The starting design is an antibody Fv modelled against a helical surface of the lichenan-specific phosphotransferase enzyme IIA component from Clostridium.

Target sequence: MEETVLNLIMHTGEARMYAAEAISSAKSNDYIKAKKLIQKANEELGYAHNSQSSIIQGEKEKENNEISLLLMHGEDHLMTVMLFIDIAREIVEVYEKFSNI

Starting design: VH: EVQLLESGGGVVQPGGSLRLSCAASGFTFSKVTMNWVRQAPGRGLEWVSAIQYKYGATYYADSVKGRFTISRDNSKNTLYLQMNSLRAEDTAVYYCAKARETDSPFPWQAAIDYWGQGTLVTVSS VL: DIVMTQSPLSLPVTPGEPASISCRSSQSLLHLDGKTYLDWYLQKPGQSPQLLIYLASDRASGVPDRFSGSGSGTDFTLKISRVEAEDVGVYYCMQTVHVPKTFGQGTRLEIK

Co-folded model of the target and the binder:
């Protein structure tokens, strides 16, 4: 359980970091790198999802209310980072379009 | 009518490389996750790789990580699989496989609804 | 990796009789969205696989209603209410809840 929660936090954190770096790369006119970083961010979300599914299975088997709070927190992290990646992608597109003016 | 046409299979020595292509038509290629699935002669199905339509995230089976690279070109409606450092155990029919279109925030999970005819890859001395 | 285990591995049937194939997963296939990501495929002799059932119980387009899927959690069943000669082939279950996606080992259905 503790290792699974740590993996969830790690993967969502890495996804967020890649998305932030993508914005920075777009600010520096490196749009190829920016798009690659968005791809990496989304890949980390897939692995974060594996960790959350394992927590859900553990909760059903143990029926532990403490694990219910962890599931809510993990879901909030996933949804927040998913939104951030979507916004970062739009920001990268905006910088790229301005570079063509 | 959905069509998936694989090409690029053949015979190659161990350690060699091949690039598979899959030409797609009859659906909006840019909105679906694409997969490669393989089947060794006389054996069951093994998922190899997927590339999501959203942001191009890629995933691999452990048996091919670091050796295979999945990619797509939405302007040509084409899926690719670059296979390097090939081994005898990579000998299989390789299927191009299309996932269902979905609005899920996790498009990874959509079922495969169409399969190509497959292309044979043989890795032998 | 989620291990998918099918039984039986070989299933001889008399035409017109029902058939049942079991699939068990090493972990729950229930996703937080409330859906169960278990799919069934049929590979007829000499053909590519085709989708029969997705989301544990939803029939794919064009699949006859004699095919039905059921189950939840880790235990799943594909039923054929009345087997026909065209149903011969290898049936696979697959999970898509985790990376990597994984198939069961297959169940060969044959007419005796």
């Amino acid at each position: 359980m503790e290792e699974t929660v740590l993996n969830l936090i790690m993967h969502t954190g890495e996804a967020r970091m890649y998305a932030a770096e993508a914005i920075s790369s777009a600010k520096s006119n490196d749009y190829i790198k920016a798009k690659k970083l968005i791809q990496k961010a989304n890949e980390e979300l897939g692995y974060a999802h594996n960790s959350q599914s394992s927590i859900i299975q553990g909760e059903k088997e143990k029926e532990n209310n403490e694990i219910s709070l962890l599931l809510m927190h993990g879901e909030d992290h996933l949804m927040t980072v998913m939104l951030f990646i979507d916004i970062a992608r739009e920001i990268v597109e905006v910088y790229e379009k301005f570079s063509n003016i | 009518e959905v069509q998936l046409l694989e090409s690029g299979g053949g015979v190659v020595q161990p350690g060699g490389s091949l690039r598979l292509s899959c030409a797609a038509s009859g659906f909006t290629f840019s909105k679906v996750t694409m997969n490669w699935v393989r089947q060794a002669p006389g054996r069951g199905l093994e998922w190899v790789s997927a590339i999501q339509y959203k942001y191009g995230a890629t995933y691999y089976a452990d048996s091919v990580k670091g050796r295979f690279t999945i990619s797509r070109d939405n302007s040509k409606n084409t899926l690719y699989l670059q296979m390097n450092s090939l081994r005898a155990e990579d000998t299989a029919v390789y299927y191009c496989a299309k996932a269902r279109e979905t609005d899920s925030p996790f498009p990874w999970q959509a079922a495969i609804d169409y399969w190509g005819q497959g292309t044979l890859v043989t890795v032998s001395s | 990796d989620i291990v998918m285990t099918q039984s039986p591995l070989s299933l001889p049937v008399t035409p017109g009789e029902p058939a049942s194939i079991s699939c068990r997963s090493s972990q729950s296939l229930l996703h937080l969205d409330g859906k169960t990501y278990l799919d069934w495929y049929l590979q007829k002799p000499g053909q590519s696989p085709q989708l029969l059932i997705y989301l544990a119980s939803d029939r794919a387009s064009g699949v006859p209603d004699r095919f039905s899927g059921s189950g939840s959690g880790t235990d799943f069943t594909l039923k054929i209410s009345r087997v026909e000669a065209e149903d011969v082939g290898v049936y696979y279950c697959m999970q898509t809840v985790h990376v990597p996606k994984t198939f069961g080992q297959g169940t060969r259905l044959e007419i005796k």

Binder residues are labelled heavy or light and numbered sequentially along each chain. In CDR-H2, heavy Lys54 and Tyr55 meet the target's Asp86, while heavy residues 56 to 59 run alongside target Gln39 to Tyr47. CDR-H3 rests on the target's His49 and Met82, and the light chain covers the stretch from target Tyr47 to Gln57.

All structures and binding changes here are computed, and none is confirmed by measurement. Each candidate is built on the best design so far, called the reference, and compared with it.

## Candidate 1: light Val97→Leu

Light Val97, in CDR-L3, hydrogen-bonds through its backbone to the target's His49. With leucine here, affinity is predicted to increase, and the mutation is kept.

Leucine loses that bond and only grazes target His49, Asn50 and Ser53, but neighbouring light His98 gains a hydrogen bond to Ser53. The benefit may come from how the loop settles.

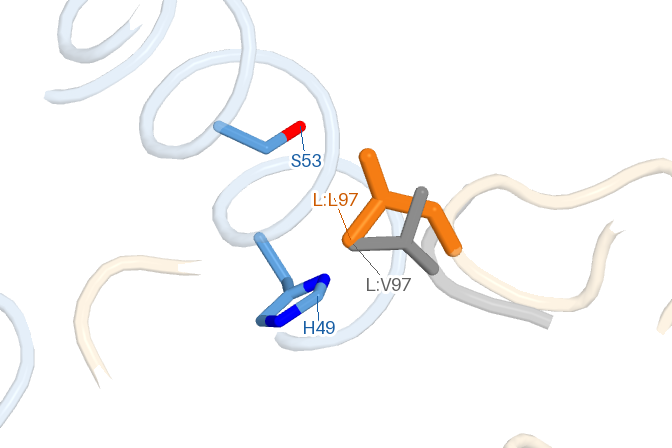
Light Val97→Leu near target His49 and Ser53, with the old side chain gray, the new one orange and target residues blue. The close-ups each come from a single predicted structure, whose polar contacts are dashed; the text goes by what most predictions agree on, which may be fewer bonds.

## Candidate 2: heavy Tyr59→Phe and Phe106→Lys

Heavy Tyr59 lies against target Glu43, Gly46 and Tyr47 and hydrogen-bonds to the helix backbone. Heavy Phe106, in CDR-H3, touches target Leu45, His49 and Met82. The double mutant is predicted to bind more loosely than the reference and is dropped.

Phe59 keeps the ring contacts but, lacking a hydroxyl, loses the hydrogen bonds. Lys106 hardly reaches His49 and leaves the greasy leucine and methionine behind. Either loss could be responsible.

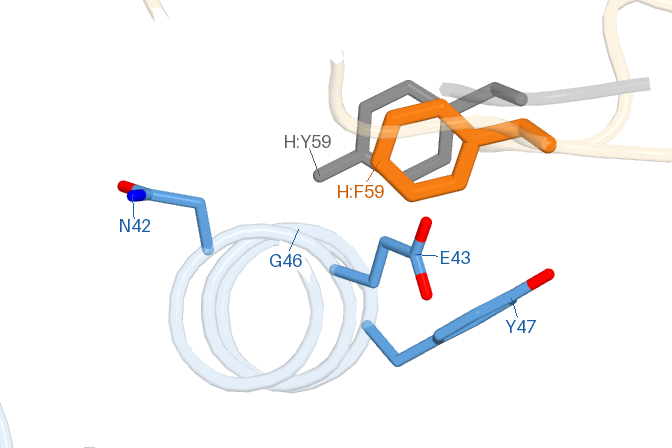
Heavy Tyr59→Phe with target Asn42, Glu43, Gly46 and Tyr47.

## Candidate 3: light His31→Tyr

Light His31, in CDR-L1, leans on the target's His49 and hydrogen-bonds to it. With tyrosine in place, predicted binding rises, making this the new reference.

Tyrosine preserves both interactions, adds a hydrogen bond to target Gln52, and lies against Gln52 and Ser53. A larger ring with a polar tip seems well suited to this polar stretch of helix.

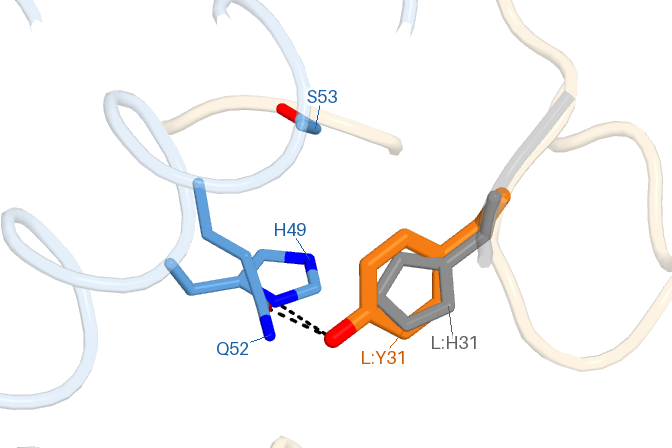
Light His31→Tyr with target His49, Gln52 and Ser53.

## Candidate 4: heavy Gly56→Asp

Heavy Gly56 makes a backbone hydrogen bond to the target's Gln39. With aspartate, affinity is expected to increase, and the mutation carries forward.

The backbone bond remains and the carboxylate finds no partner on the target, though heavy Trp108 now touches target Gly46. These contacts offer no clear explanation. Replacing a flexible glycine may help steady the loop.

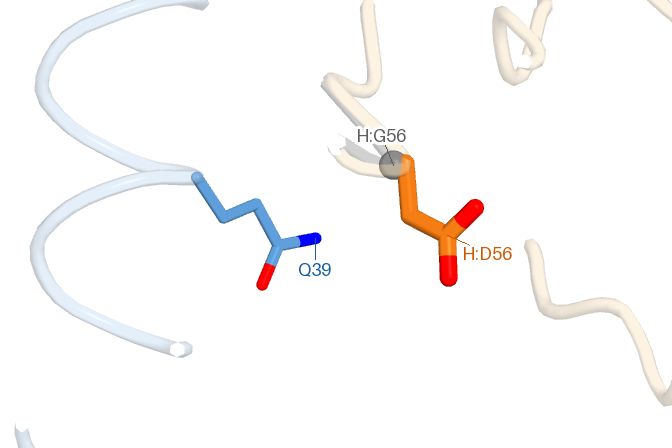
Heavy Gly56→Asp beside target Gln39.

## Candidate 5: heavy Tyr55→Met and Asp56→Ser

Heavy Tyr55 nestles among target Ile38, Asn42, Ile85 and Arg89 and hydrogen-bonds to Asp86, while heavy Asp56 holds the backbone bond to Gln39. This candidate is modelled as much looser than the reference, so neither mutation stays.

Serine retains the backbone bond. Methionine fills roughly the tyrosine's space but loses its hydrogen bond, and the salt bridge from heavy Lys54 to target Asp86 disappears too. Losing this polar grip is a plausible cause, although giving up heavy Asp56 may also contribute.

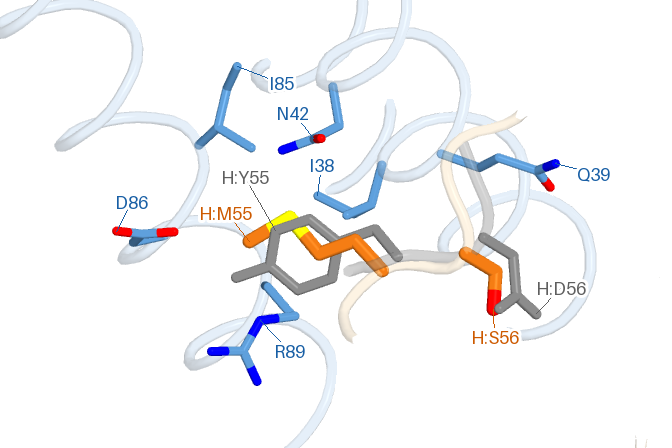
Heavy Tyr55→Met and Asp56→Ser with target Ile38, Gln39, Asn42, Ile85, Asp86 and Arg89.

## Candidate 6: heavy Trp108→Asn

Heavy Trp108, in CDR-H3, rests against the target's Gly46 and His49. With asparagine in place, computed binding stays level, and the reference stands.

The small side chain makes no lasting contact with the target. Other contacts shift: heavy Phe106 trades target Leu45 for Met79, and light Tyr31 swaps a hydrogen bond from target Gln52 to Glu75. Despite its bulk, the tryptophan appears dispensable.

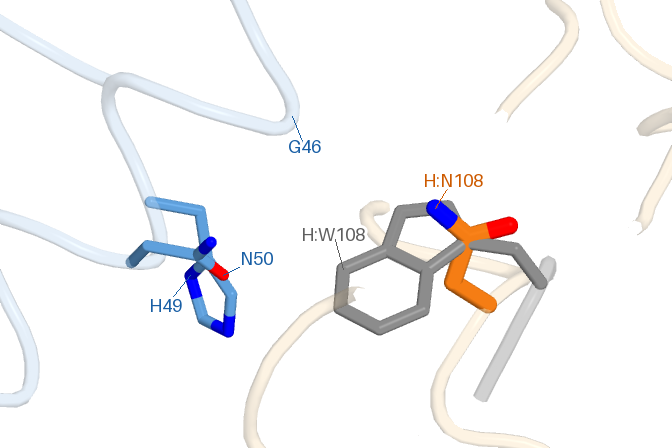
Heavy Trp108→Asn near target Gly46, His49 and Asn50.

## Candidate 7: light Pro100→Asn

Light Pro100, in CDR-L3, has no persistent contact with the target. With asparagine here, affinity is expected to stay put, and the mutation is not adopted.

The new residue hydrogen-bonds to target Asn50. Other bonds form nearby, but heavy Tyr59 loses its bond to target Gly46 and heavy Phe106 leaves Leu45. The gains and losses may simply cancel.

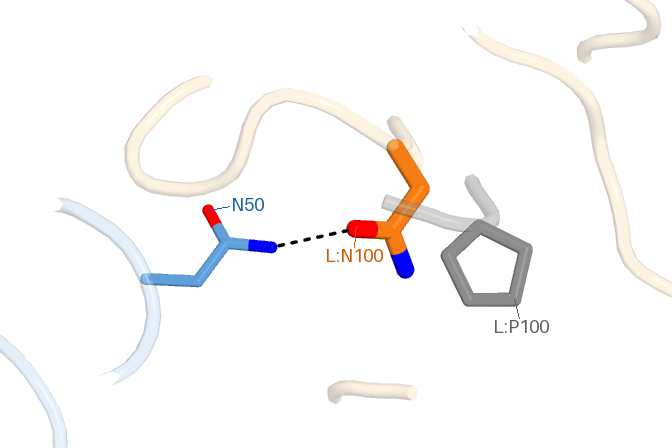
Light Pro100→Asn beside target Asn50.

## Candidate 8: heavy Phe106→Ile

Heavy Phe106 spans the target's Leu45, His49 and Met82. The isoleucine version is predicted to be far looser than the reference and is discarded.

Isoleucine reaches only His49. Like lysine earlier, it loses the leucine and methionine, which suggests that this spot needs the reach and broad face of a ring. Hydrophobicity alone does not seem to suffice.

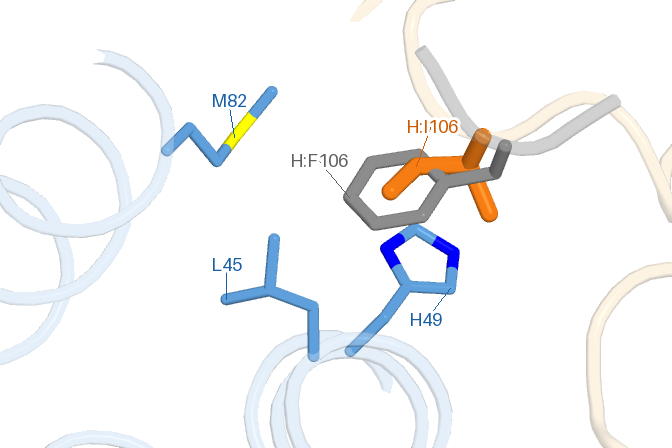
Heavy Phe106→Ile with target Leu45, His49 and Met82.

## Candidate 9: light Leu32→Arg

Light Leu32, in CDR-L1, touches the target's Ile56. With arginine in place, modelled binding holds level, so leucine stays.

Arginine keeps that contact and adds a salt bridge to target Glu75. Pairing charges means stripping water from both, a cost that may offset the attraction here.

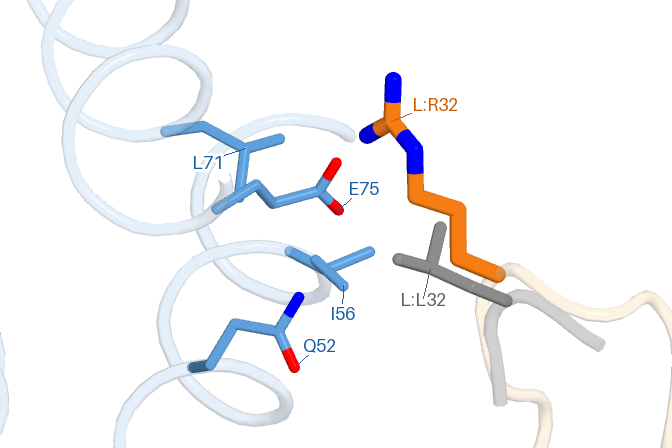
Light Leu32→Arg with target Gln52, Ile56, Leu71 and Glu75.

## Candidate 10: light Val99→Ser

Light Val99 sits against the target's Tyr47 and makes a backbone hydrogen bond to Asn50. With serine, affinity is predicted to decrease sharply, and the reference keeps its valine.

The backbone bond survives, but the contact with Tyr47 is gone, and heavy Tyr59 and Phe106 also lose contacts. Valine's methyl groups probably give the aromatic ring a nonpolar partner that serine cannot supply.

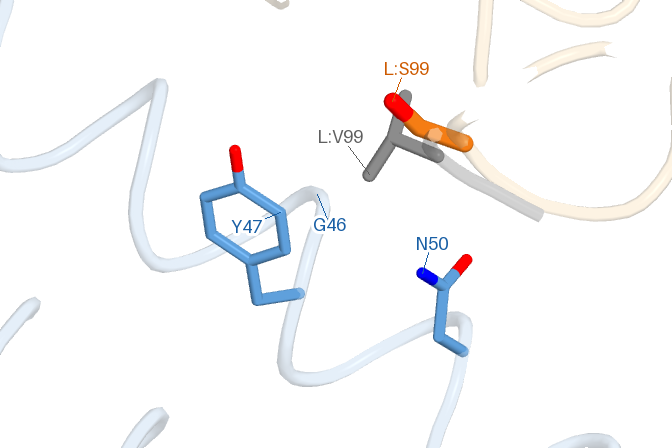
Light Val99→Ser with target Gly46, Tyr47 and Asn50.

## Candidate 11: heavy Trp108→Asn and light Pro100→Gln

In the reference, heavy Trp108 touches target Gly46 and His49, while light Pro100 makes no regular contact. This candidate is predicted to bind more tightly than the reference, and both mutations are kept.

Asn108 again stays clear of the target, and Gln100 hydrogen-bonds to target Asn50. Heavy Pro105 gains contact with target Met79, and heavy Phe106 with Leu78. Asn108 alone was neutral, as was an asparagine at light 100 that also bonded to Asn50. Perhaps glutamine's extra length fits better, or removing the tryptophan makes room for it. Without a test of glutamine alone, the credit belongs to the pair.

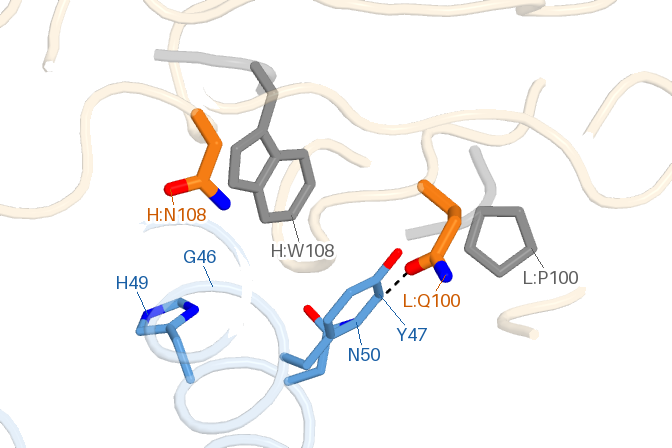
Heavy Trp108→Asn and light Pro100→Gln with target Gly46, Tyr47, His49 and Asn50.

## Candidate 12: light Leu30→Ile

Light Leu30 lies against the target's Lys60 at one end of the site. With isoleucine in place, predicted binding stays level, and the reference is unchanged.

Isoleucine only brushes target Ile56 and Lys60, suggesting that the leucine's peripheral contact contributes little.

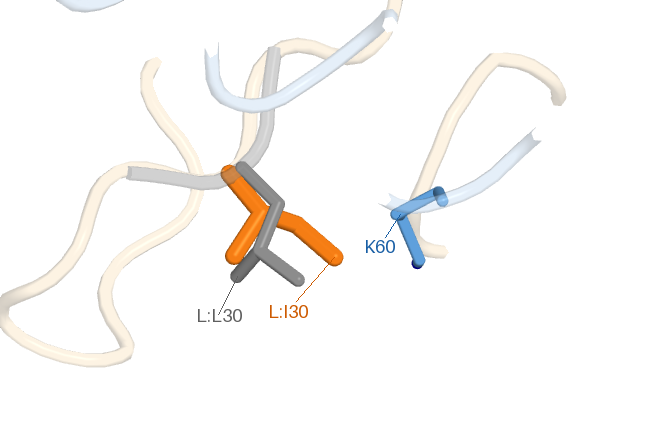
Light Leu30→Ile beside target Lys60.

## Candidate 13: light Tyr31→Arg

Light Tyr31 now covers target His49, Gln52, Ser53, Ile56 and Glu75, and hydrogen-bonds to Glu75. With arginine, affinity is expected to decrease, so tyrosine remains.

Arginine forms a salt bridge with Glu75 and hydrogen bonds to His49 and Ser53, but it no longer lies snugly against Gln52 or Ser53. CDR-H3 also loses contact with target Leu78 and Met79. Since tyrosine outdoes both histidine and arginine, broad surface coverage appears to matter more here than charge.

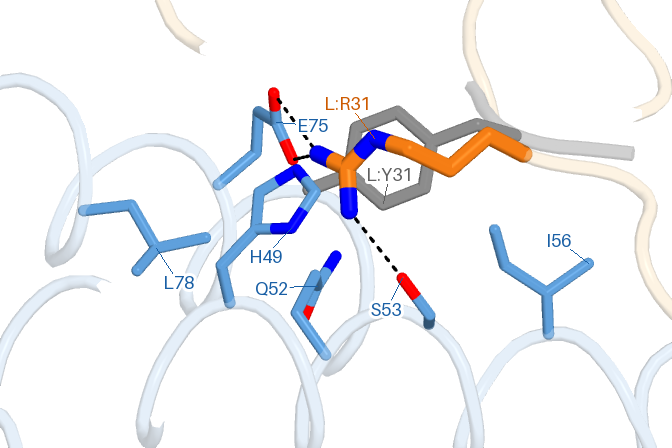
Light Tyr31→Arg with target His49, Gln52, Ser53, Ile56, Glu75 and Leu78.

## Candidate 14: light Leu32→Met

In the current reference, light Leu32 touches target Ile56 and Glu75. The methionine version is predicted to be on par with the reference and is set aside.

Methionine keeps both contacts and extends to target Leu71, while light Leu30 slips off Lys60. Leucine, arginine and methionine all reach Ile56 and fare alike, so this position seems tolerant of different long side chains.

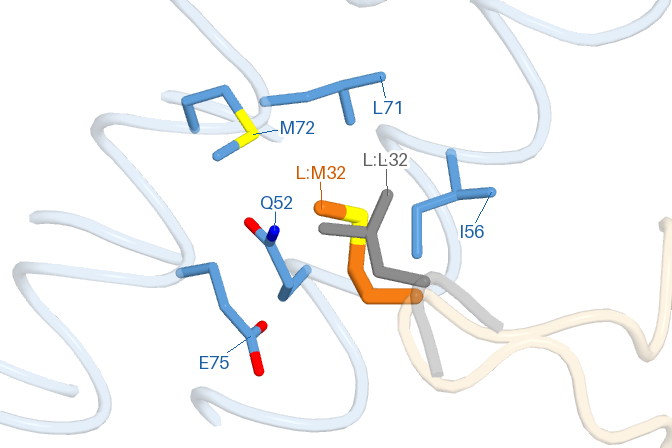
Light Leu32→Met with target Gln52, Ile56, Leu71, Met72 and Glu75.

## Candidate 15: light Ser28→Arg

Light Ser28 makes a backbone hydrogen bond to the target's Gln57. With arginine in place, computed binding stays level, and serine is retained.

Arginine rests against Gln57 instead of bonding to it, and light Leu30 and heavy Pro105 lose their contacts with target Lys60 and Met79, respectively. Little seems to depend on the details of this edge.

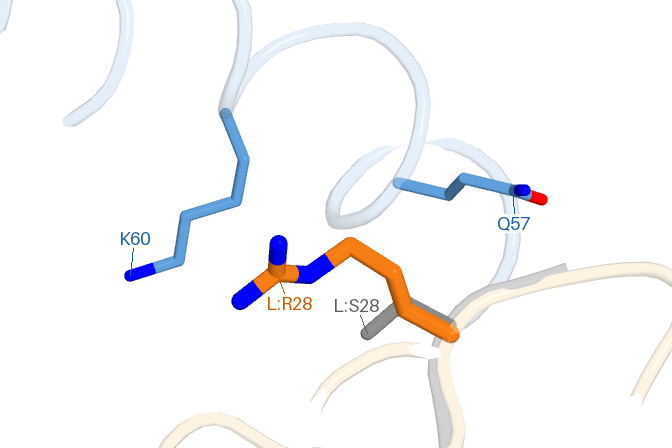
Light Ser28→Arg near target Gln57 and Lys60.

## What the target wants

The best design is candidate 11, which carries heavy Gly56→Asp and Trp108→Asn together with light His31→Tyr, Val97→Leu and Pro100→Gln. It is predicted to bind far better than the starting design, with a confidently modelled interface.

Final design: VH: EVQLLESGGGVVQPGGSLRLSCAASGFTFSKVTMNWVRQAPGRGLEWVSAIQYKYDATYYADSVKGRFTISRDNSKNTLYLQMNSLRAEDTAVYYCAKARETDSPFPNQAAIDYWGQGTLVTVSS VL: DIVMTQSPLSLPVTPGEPASISCRSSQSLLYLDGKTYLDWYLQKPGQSPQLLIYLASDRASGVPDRFSGSGSGTDFTLKISRVEAEDVGVYYCMQTLHVQKTFGQGTRLEIK

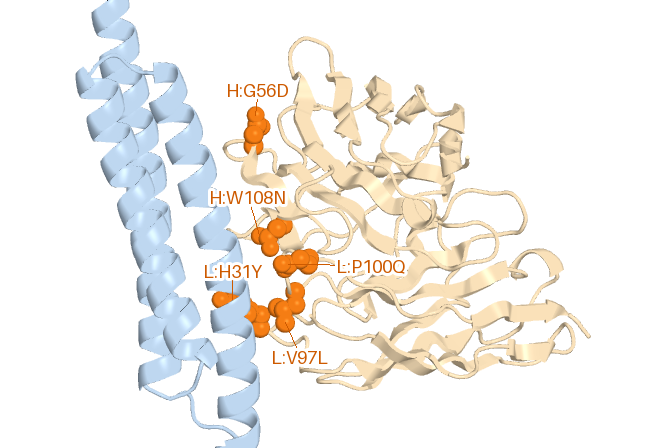
The final complex, with the target pale blue, the binder pale orange and side chains that differ from the start as orange spheres.

The predictions favor well-fitted rings and nonpolar contacts at the core: phenylalanine at heavy 106 against target His49, Leu78, Met79 and Met82, tyrosine at light 31 between target His49 and Glu75, and valine at light 99 against target Tyr47. They also support keeping heavy Lys54 and Tyr55 on target Asp86, and heavy Tyr59 bonded to the helix backbone, though that evidence comes from double mutants.

Around this core, the models prefer leucine at light 97, aspartate at heavy 56, and glutamine at light 100 paired with asparagine at heavy 108, for less certain reasons. Light 28, 30 and 32 tolerate the substitutions tried.

The changes to avoid are those that trade core contact for a smaller or charged side chain. Arginines that form salt bridges to target Glu75 bring no predicted gain, so a new polar bond is best judged by what it displaces.